Student: The target is a nucleic acid-binding protein from Leptolyngbya: MIIVSNTTPLSELAKIDRLDLLHSLFTTILIPPAVYAELTTGDHPATIAIPVATWIETRSMNQVERIEQLLQSPGLDRGECAAIALAEELKADRLLMDERAGRKLAQTLGLPTIGTIGILLLAKEEGIVSEITPLLNDLIDHGTWISPAFYQQVLQMAGEK

The starting nanobody is: EVQLVESGGGLVQAGGSLRLFCAASGFRFNLYGMAWLRQAPGKRREWVADIDAFGDTNYADSVKDRFTISRDNAKNTVSLQMNSLKPEDTAIYFCARGSFPLLPGPLILTSKYAYWGQGTQVTVSS

This is the structural model for those sequences.
């Protein structure tokens, strides 16, 4: 199983100190160097958590020109394009990505995506966590905005109300 | 065990409408994407429409704007409303489940499907 991640799912789970969910679900996560740089630059929890997570491995791409081609798509930044390009080159089984434009492009390329909320739902389905409500509330408490309608939809999907 | 049971097929005149239903059991329905496929006589099974666990839908170009896929998580059903039917829509229609939970729309179709129904025949007369 080959799993590639963009920045946002890793930074979101690091904010609530639950990167462990990705290790339990996927064992090893591959990231491009541009994503590693984004995660380790600045003053946030990912800068501490990511370098010590030995199961998150940086992978260089063979086809760096592919990133420039993908950057021609509107609404994408370099980290997103690097993650998509790496996932495409490796024929990844999953691409962890939250951004709508990036997910849309990945889907047209045949790349299976999952976002942070989907990761929480999957962790409960696999029995790694018993409830996602406290995790979802922790994300909200740390600045993640979730509409009330989507919050209720997610809890219903999880069987938690 | 996973079970998918299709119903609602029949004979209809061109330009008519039908609504197909798929009753699902044996798995956590609300976490899986669902799809409709069809197989015309002498042809390969082809994708028609899918709906992911969050309710996002996708359609084959040949049925876009005529067919509507929907799901009811309370009843564990997926349905396909088929309007403006054409003779080329004549096929056996199959309900399918995505291979993994929380797969996005089109990728439900690129994975090996688990589908368990016998299908339901739709015949559109000219």
């Amino acid at each position: 199983m080959i799993i590639v991640s963009n920045t946002t799912p890793l930074s979101e789970l690091a904010k609530i100190d639950r990167l462990d969910l990705l290790h339990s679900l996927f064992t090893t996560i591959l990231i491009p160097p541009a994503v590693y740089a984004e995660l380790t630059t600045g003053d946030h929890p990912a800068t501490i958590a990511i370098p010590v997570a030995t199961w998150i491995e940086t992978r260089s791409m063979n086809q760096v020109e592919r990133i420039e081609q993908l950057l021609q798509s509107p609404g994408l930044d370099r980290g997103e394009c690097a993650a998509i390009a790496l996932a495409e080159e490796l024929k990844a089984d999953r691409l962890l990505m939250d951004e709508r434009a990036g997910r849309k492009l990945a889907q047209t390329l045949g790349l299976p995506t999952i976002g942070t909320i989907g990761i929480l739902l999957l962790a409960k389905e696999e029995g790694i966590v018993s409830e996602i409500t406290p995790l979802l509330n922790d994300l909200i408490d740390h600045g993640t905005w979730i509409s009330p309608a989507f919050y209720q939809q997610v809890l219903q999907m999880a069987g938690e109300k | 065990e996973v079970q998918l049971v299709e119903s609602g097929g029949g004979l209809v005149q061109a330009g008519g409408s039908l609504r197909l239903f798929c009753a699902a059991s044996g798995f956590r329905f609300n976490l899986y994407g669902m799809a409709w496929l069809r197989q015309a006589p002498g042809k390969r099974r082809e994708w028609v429409a899918d709906i992911d666990a969050f309710g996002d839908t996708n359609y084959a170009d040949s049925v876009k704007d005529r067919f509507t896929i929907s799901r009811d998580n309370a009843k564990n059903t997926v349905s396909l409303q088929m309007n403006s039917l054409k003779p080329e829509d004549t096929a056996i229609y199959f309900c399918a489940r995505g291979s993994f939970p929380l797969l996005p729309g089109p990728l439900i179709l690129t994975s090996k499907y688990a589908y368990w129904g016998q299908g339901t025949q739709v015949t559109v007369s000219s």

Tutor: All structures and binding effects here are computed predictions, not experimental findings.

Student: Numbering each chain sequentially, the first step mutates the binder's phenylalanine 54 to methionine, in CDR2. What happens?

Tutor: It is a poorer predicted binder, so the starting design remains the incumbent. Phe54 rests against target Leu121, Phe150 and Met157, and its backbone hydrogen-bonds to Gln153. The methionine variant cannot be placed reliably. A flexible chain may fill this hydrophobic patch less well than a flat ring.

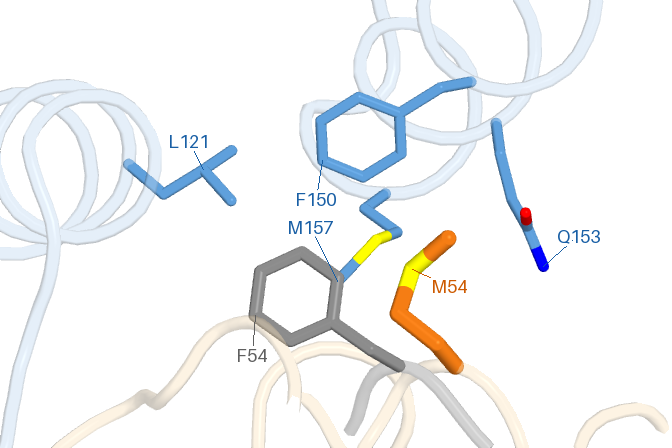
Phenylalanine 54 to methionine, with the old side chain gray, the new one orange, and target Leu121, Phe150, Gln153 and Met157 blue. Only one of the repeated predictions is pictured each time, with dashes for its possible hydrogen bonds; the text counts only contacts that most of the models share.

Student: What about proline 104 to glutamine, leucine 107 to histidine and lysine 112 to phenylalanine, all in CDR3?

Tutor: The modelled interface improves greatly, and this becomes the incumbent. Binder Lys112 has no stable contact, whereas Phe112 lies against target Gln107, Gly110, Leu111 and Pro112, largely the surface that binder position 107 gives up. Gln104 trades proline's packing for contact with target Arg103 and a backbone hydrogen bond to Gln107, while binder Pro101 loses its bond to target Arg94. Burying the new ring may help, but no mutation can be credited alone.

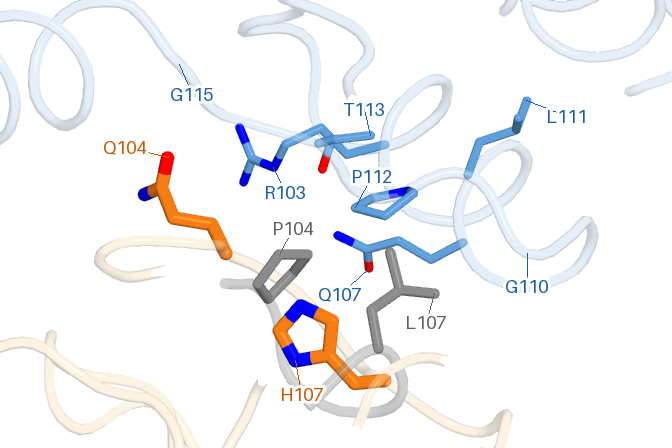
Proline 104 to glutamine and leucine 107 to histidine, near target Arg103, Gln107, Pro112 and Thr113.

Student: On that design, how does phenylalanine 54 to leucine fare?

Tutor: It is predicted to impair binding severely. The ring's contacts with target Leu121, Phe150 and Met157 give way to an uncertain pose. Leucine is hydrophobic too, so size and shape probably matter here.

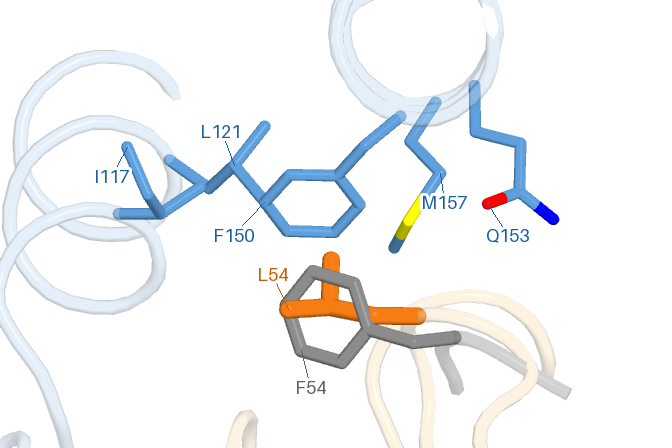
Phenylalanine 54 to leucine, beside target Leu121, Phe150 and Met157.

Student: And next door, alanine 53 to tyrosine?

Tutor: That gives a much poorer predicted binder. Ala53 only grazes target Gln153 and Met157, and with tyrosine no dependable pose emerges. There may be too little room for a second ring beside binder Phe54.

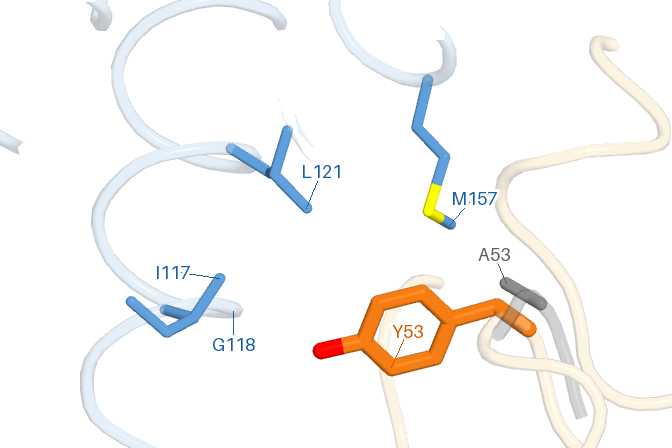
Alanine 53 to tyrosine, with target Ile117, Gly118, Leu121 and Met157.

Student: What does phenylalanine 100 to tyrosine do in CDR3?

Tutor: Predicted binding is about the same, and the incumbent stays. Phe100 leans on target Arg94 and Pro112. Tyrosine keeps only Arg94, and binder Gln104 loses its packing against target Arg103. The added hydroxyl brings no evident benefit.

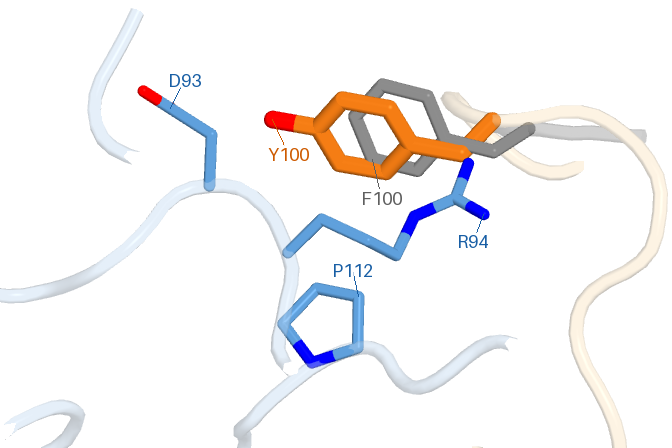
Phenylalanine 100 to tyrosine, near target Asp93, Arg94 and Pro112.

Student: Suppose a step spans all three CDRs: leucine 31 to lysine, phenylalanine 54 to valine and leucine 102 to tryptophan?

Tutor: The modelled interface deteriorates sharply. In the incumbent, Leu31 meets target Glu125, Phe54 covers its hydrophobic patch, and Leu102 sits against target Leu121 and Leu122. The variant has no trustworthy placement. Losing Phe54 could be enough, given the earlier steps, but the effects cannot be separated.

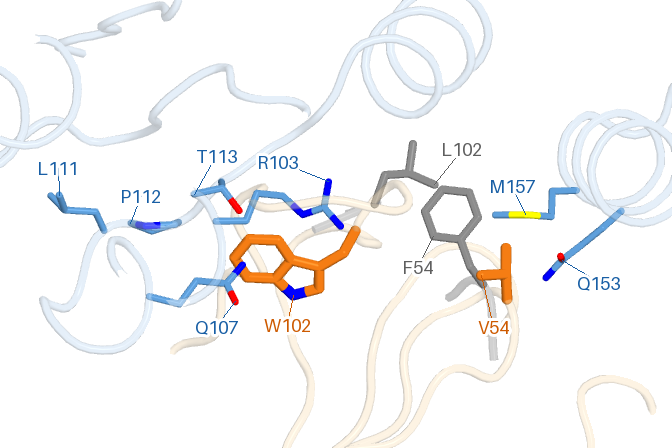
Leucine 102 to tryptophan and phenylalanine 54 to valine, overlaid on the earlier design's pose, with target Arg103, Pro112, Gln153 and Met157.

Student: How about arginine 28 to phenylalanine in CDR1, with proline 106 to leucine and histidine 107 to asparagine in CDR3?

Tutor: This is a far poorer predicted binder, with no clear pose. Phenylalanine cannot reproduce Arg28's salt bridge to target Glu125, which is a plausible cause. However, the step also replaces Pro106, which rests on target Lys104, and His107, which brushes target Gln107.

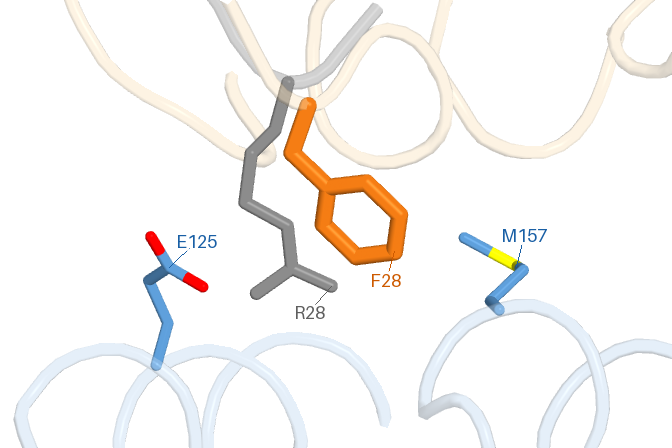
Arginine 28 to phenylalanine, beside target Glu125 and Met157.

Student: Within CDR3, what comes of proline 101 to aspartate, leucine 103 to valine and leucine 109 to tyrosine?

Tutor: Together they are predicted to impair binding greatly. Beforehand, Leu103 packs against target Pro112, while binder Pro101 and Leu109 make only glancing contacts. Afterwards the pose is unresolved. The loop's shape may change, but the contacts do not identify a cause.

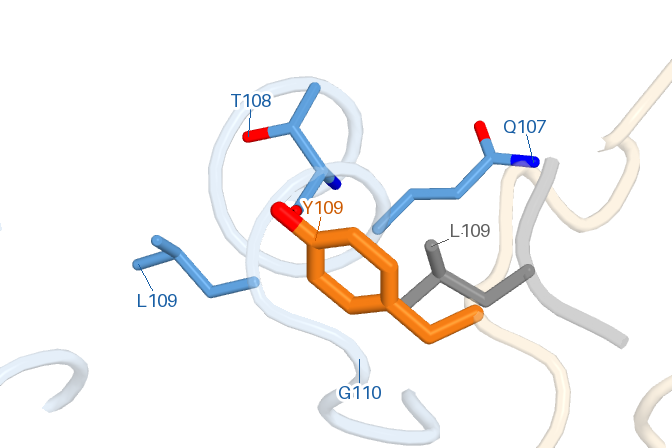
Leucine 109 to tyrosine, near target Gln107, Thr108, Leu109 and Gly110.

Student: And proline 106 to glycine on its own?

Tutor: It is a better predicted binder and becomes the incumbent. Proline's packing against target Lys104 goes, and glycine only skims target Gln107, but binder Asn58 now packs against that glutamine. Removing the rigid proline may let neighboring loops settle more comfortably.

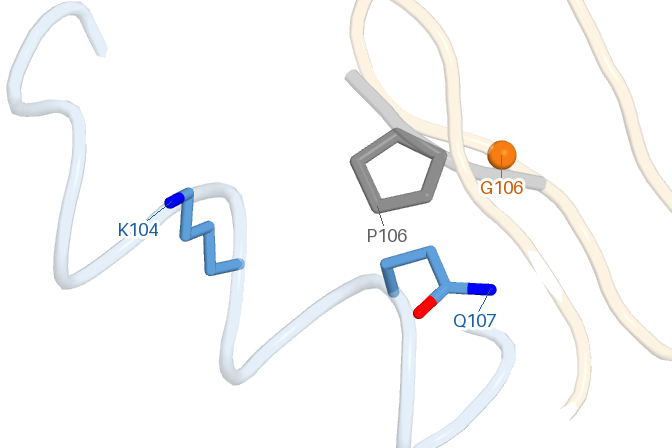
Proline 106 to glycine, with target Lys104 and Gln107.

Student: In the same loop, what about leucine 102 to serine, leucine 103 to arginine and isoleucine 108 to phenylalanine?

Tutor: The modelled interface deteriorates badly, leaving no reliable pose. In the incumbent, Leu102 covers target Leu121 and Leu122, Leu103 meets target Arg94 and Pro112, and Ile108 makes light contact. Serine would sacrifice hydrophobic packing and arginine could repel Arg94, though neither explanation is tested alone.

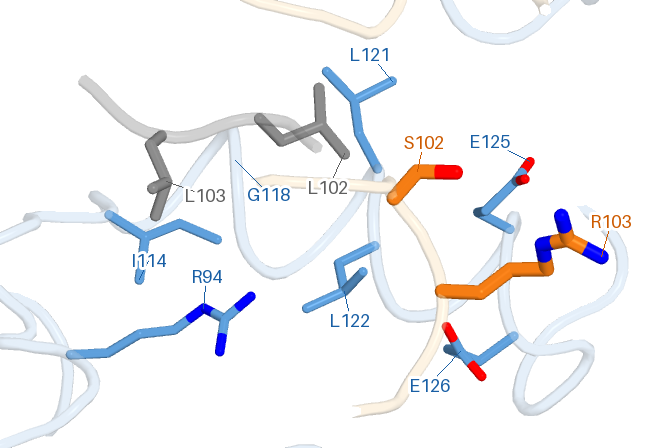
Leucine 103 to arginine and leucine 102 to serine, overlaid on the earlier design's pose, with target Arg94, Ile114, Leu121 and Leu122.

Student: What if the only mutation is leucine 103 to isoleucine?

Tutor: Predicted binding is essentially unchanged, so leucine stays. Isoleucine keeps the contacts with target Arg94 and Pro112 and adds Ile114. Either hydrophobic shape seems to fit.

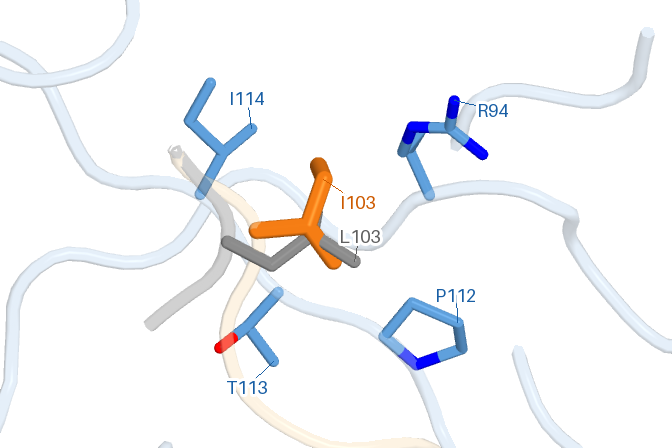
Leucine 103 to isoleucine, beside target Arg94, Pro112 and Ile114.

Student: How does phenylalanine 100 to tryptophan compare with the incumbent?

Tutor: It is a poorer predicted binder. The larger ring keeps target Arg94 and reaches Met1, while binder Leu102 and Gln104 gain contacts with target Gly118 and Ile114, respectively. These gains do not explain the result: more contact need not mean a better design.

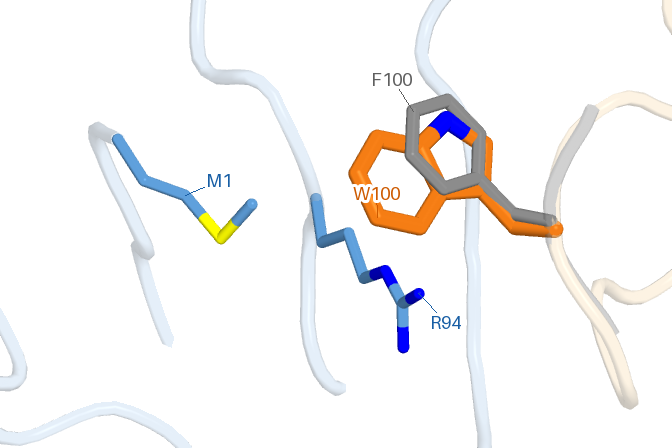
Phenylalanine 100 to tryptophan, near target Met1 and Arg94.

Student: And phenylalanine 54 to leucine, now with binder Gly106 in place?

Tutor: Again it is predicted to impair binding severely. Phe54 still sits against target Leu121, Phe150 and Met157 in the incumbent, and the leucine variant finds no convincing placement. The preference for the ring appears to survive the CDR3 change.

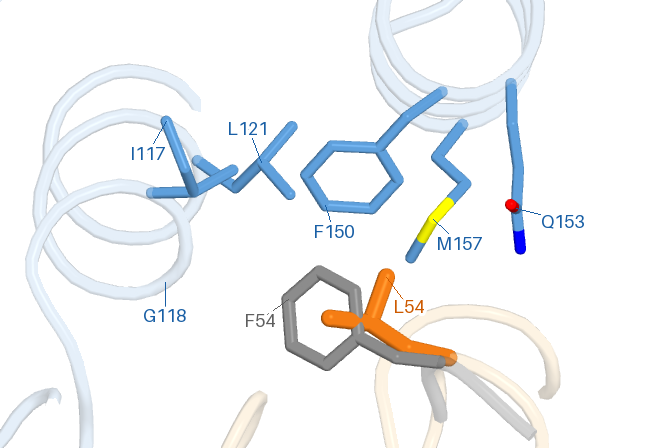
Phenylalanine 54 to leucine, with target Ile117, Leu121, Phe150 and Met157.

Student: Back in CDR3, what does glutamine 104 to serine do?

Tutor: The modelled interface improves, giving a new incumbent. By now Gln104 hydrogen-bonds through its backbone to target Thr113 and through its side chain to the backbone of target Gly115. Serine keeps the backbone-to-backbone bond with Thr113, drops the others and bonds to target Arg103. Elsewhere, binder Leu31 gains target Met157, and Phe54 gains target Ile117 and Gly118. The shorter polar side chain may let the whole binder sit closer.

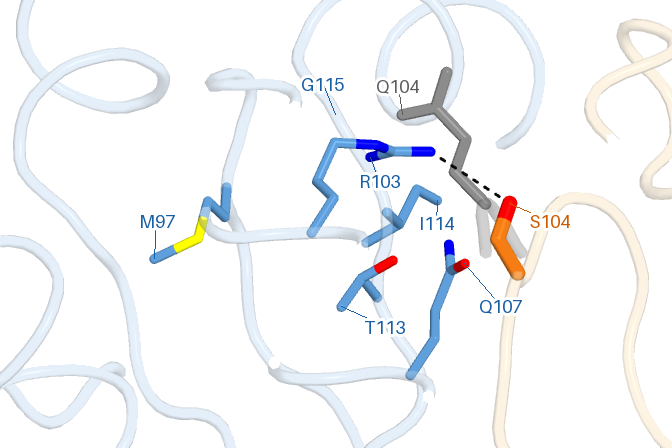
Glutamine 104 to serine, near target Arg103, Thr113 and Gly115.

Student: What follows from phenylalanine 100 to alanine, glycine 106 to arginine and histidine 107 to arginine?

Tutor: A much poorer predicted binder results. Position 100 still just grazes target Arg94, position 107 stays unengaged, and Arg106 packs against target Gln107, which glycine only brushes. The losses lie elsewhere: binder Thr57 and Asn58 lose their hydrogen bonds to target Lys104, and Leu103 leaves target Ile114. The mutations may together shift how the binder sits.

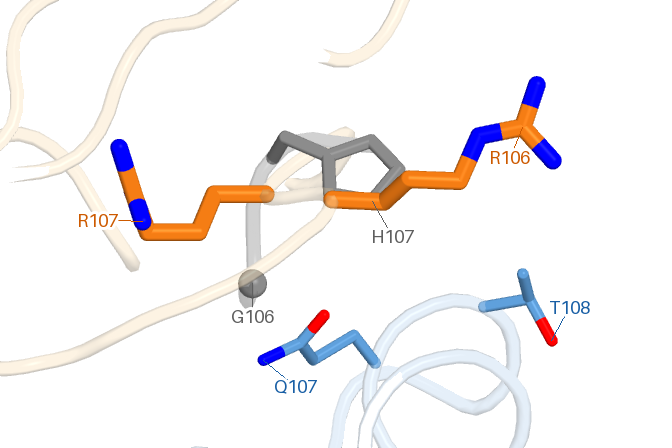
Glycine 106 to arginine and histidine 107 to arginine, with the old binder overlaid on the new pose, near target Gln107 and Thr108.

Student: How does phenylalanine 100 to tyrosine fare on this incumbent?

Tutor: The modelled interface is neither clearly better nor poorer, so phenylalanine stays. Both rings make only faint contact with target Arg94, which may be why the hydroxyl matters so little.

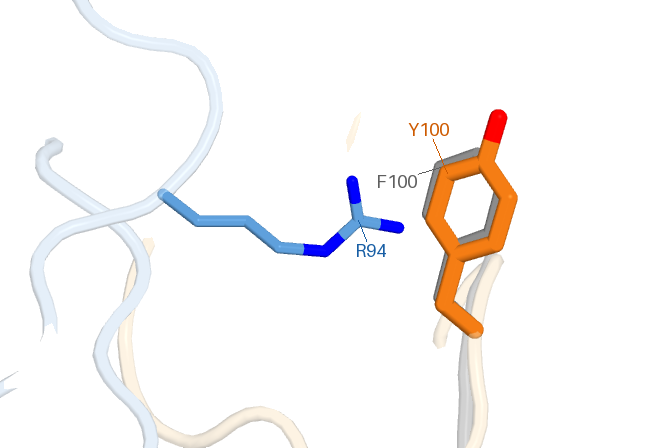
Phenylalanine 100 to tyrosine, beside target Arg94.

Student: And leucine 103 to isoleucine, now next to binder Ser104?

Tutor: Predicted binding holds about level, and the incumbent stays. Both side chains lie against target Arg94 and Ile114. Isoleucine also reaches Pro112, with no apparent advantage.

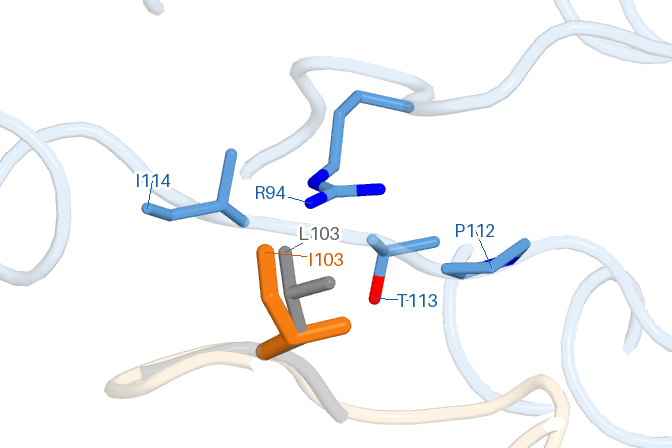
Leucine 103 to isoleucine, with target Arg94, Pro112, Thr113 and Ile114.

Student: What about aspartate 56 to glutamate in CDR2, with phenylalanine 100 to aspartate and glycine 106 to glutamine?

Tutor: The modelled interface deteriorates greatly. Asp100 gains a salt bridge to target Arg94, but Asp56's salt bridge to target Lys104 disappears, and neither Glu56 nor Gln106 holds a lasting contact. Keeping a charge may not suffice when its reach changes, although the other mutations could share the blame.

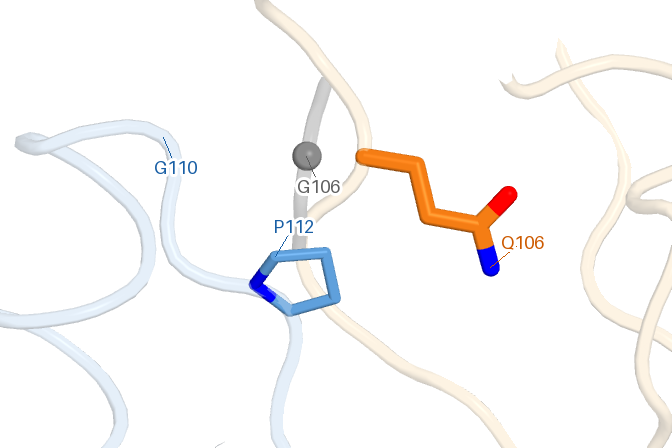
Glycine 106 to glutamine, near target Gly110 and Pro112.

Student: Which design is best overall?

Tutor: The one carrying proline 104 to serine, proline 106 to glycine, leucine 107 to histidine and lysine 112 to phenylalanine. It is a far better predicted binder than the start, with moderate confidence in its modelled interface.

Its sequence is: EVQLVESGGGLVQAGGSLRLFCAASGFRFNLYGMAWLRQAPGKRREWVADIDAFGDTNYADSVKDRFTISRDNAKNTVSLQMNSLKPEDTAIYFCARGSFPLLSGGHILTSFYAYWGQGTQVTVSS

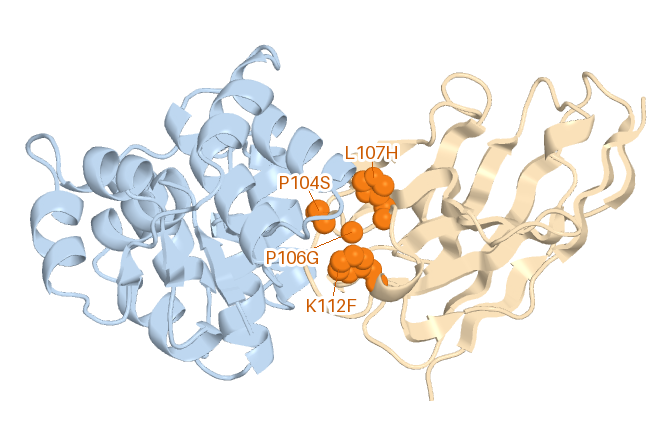
The whole final complex, with the target pale blue, the binder pale orange and the side chains that differ from the start as orange spheres.

Student: So what does this target want from a binder?

Tutor: The predictions most clearly favor phenylalanine at binder position 54, against the hydrophobic patch around target Leu121, Phe150 and Met157, with a small neighbor at 53. In CDR3 they favor a short polar serine at 104, glycine over proline at 106, and either leucine or isoleucine at 103.

With support only from combined mutations, they also favor hydrophobic packing by binder Leu31, Leu102 and Phe112, and salt bridges from Arg28 to target Glu125 and from Asp56 to target Lys104, a lysine that binder Thr57 and Asn58 also hold.

They argue against methionine or leucine at 54, tyrosine at 53 and tryptophan at 100, where phenylalanine and tyrosine do about equally well. They also disfavor combinations that win a local contact while loosening the network around target Lys104.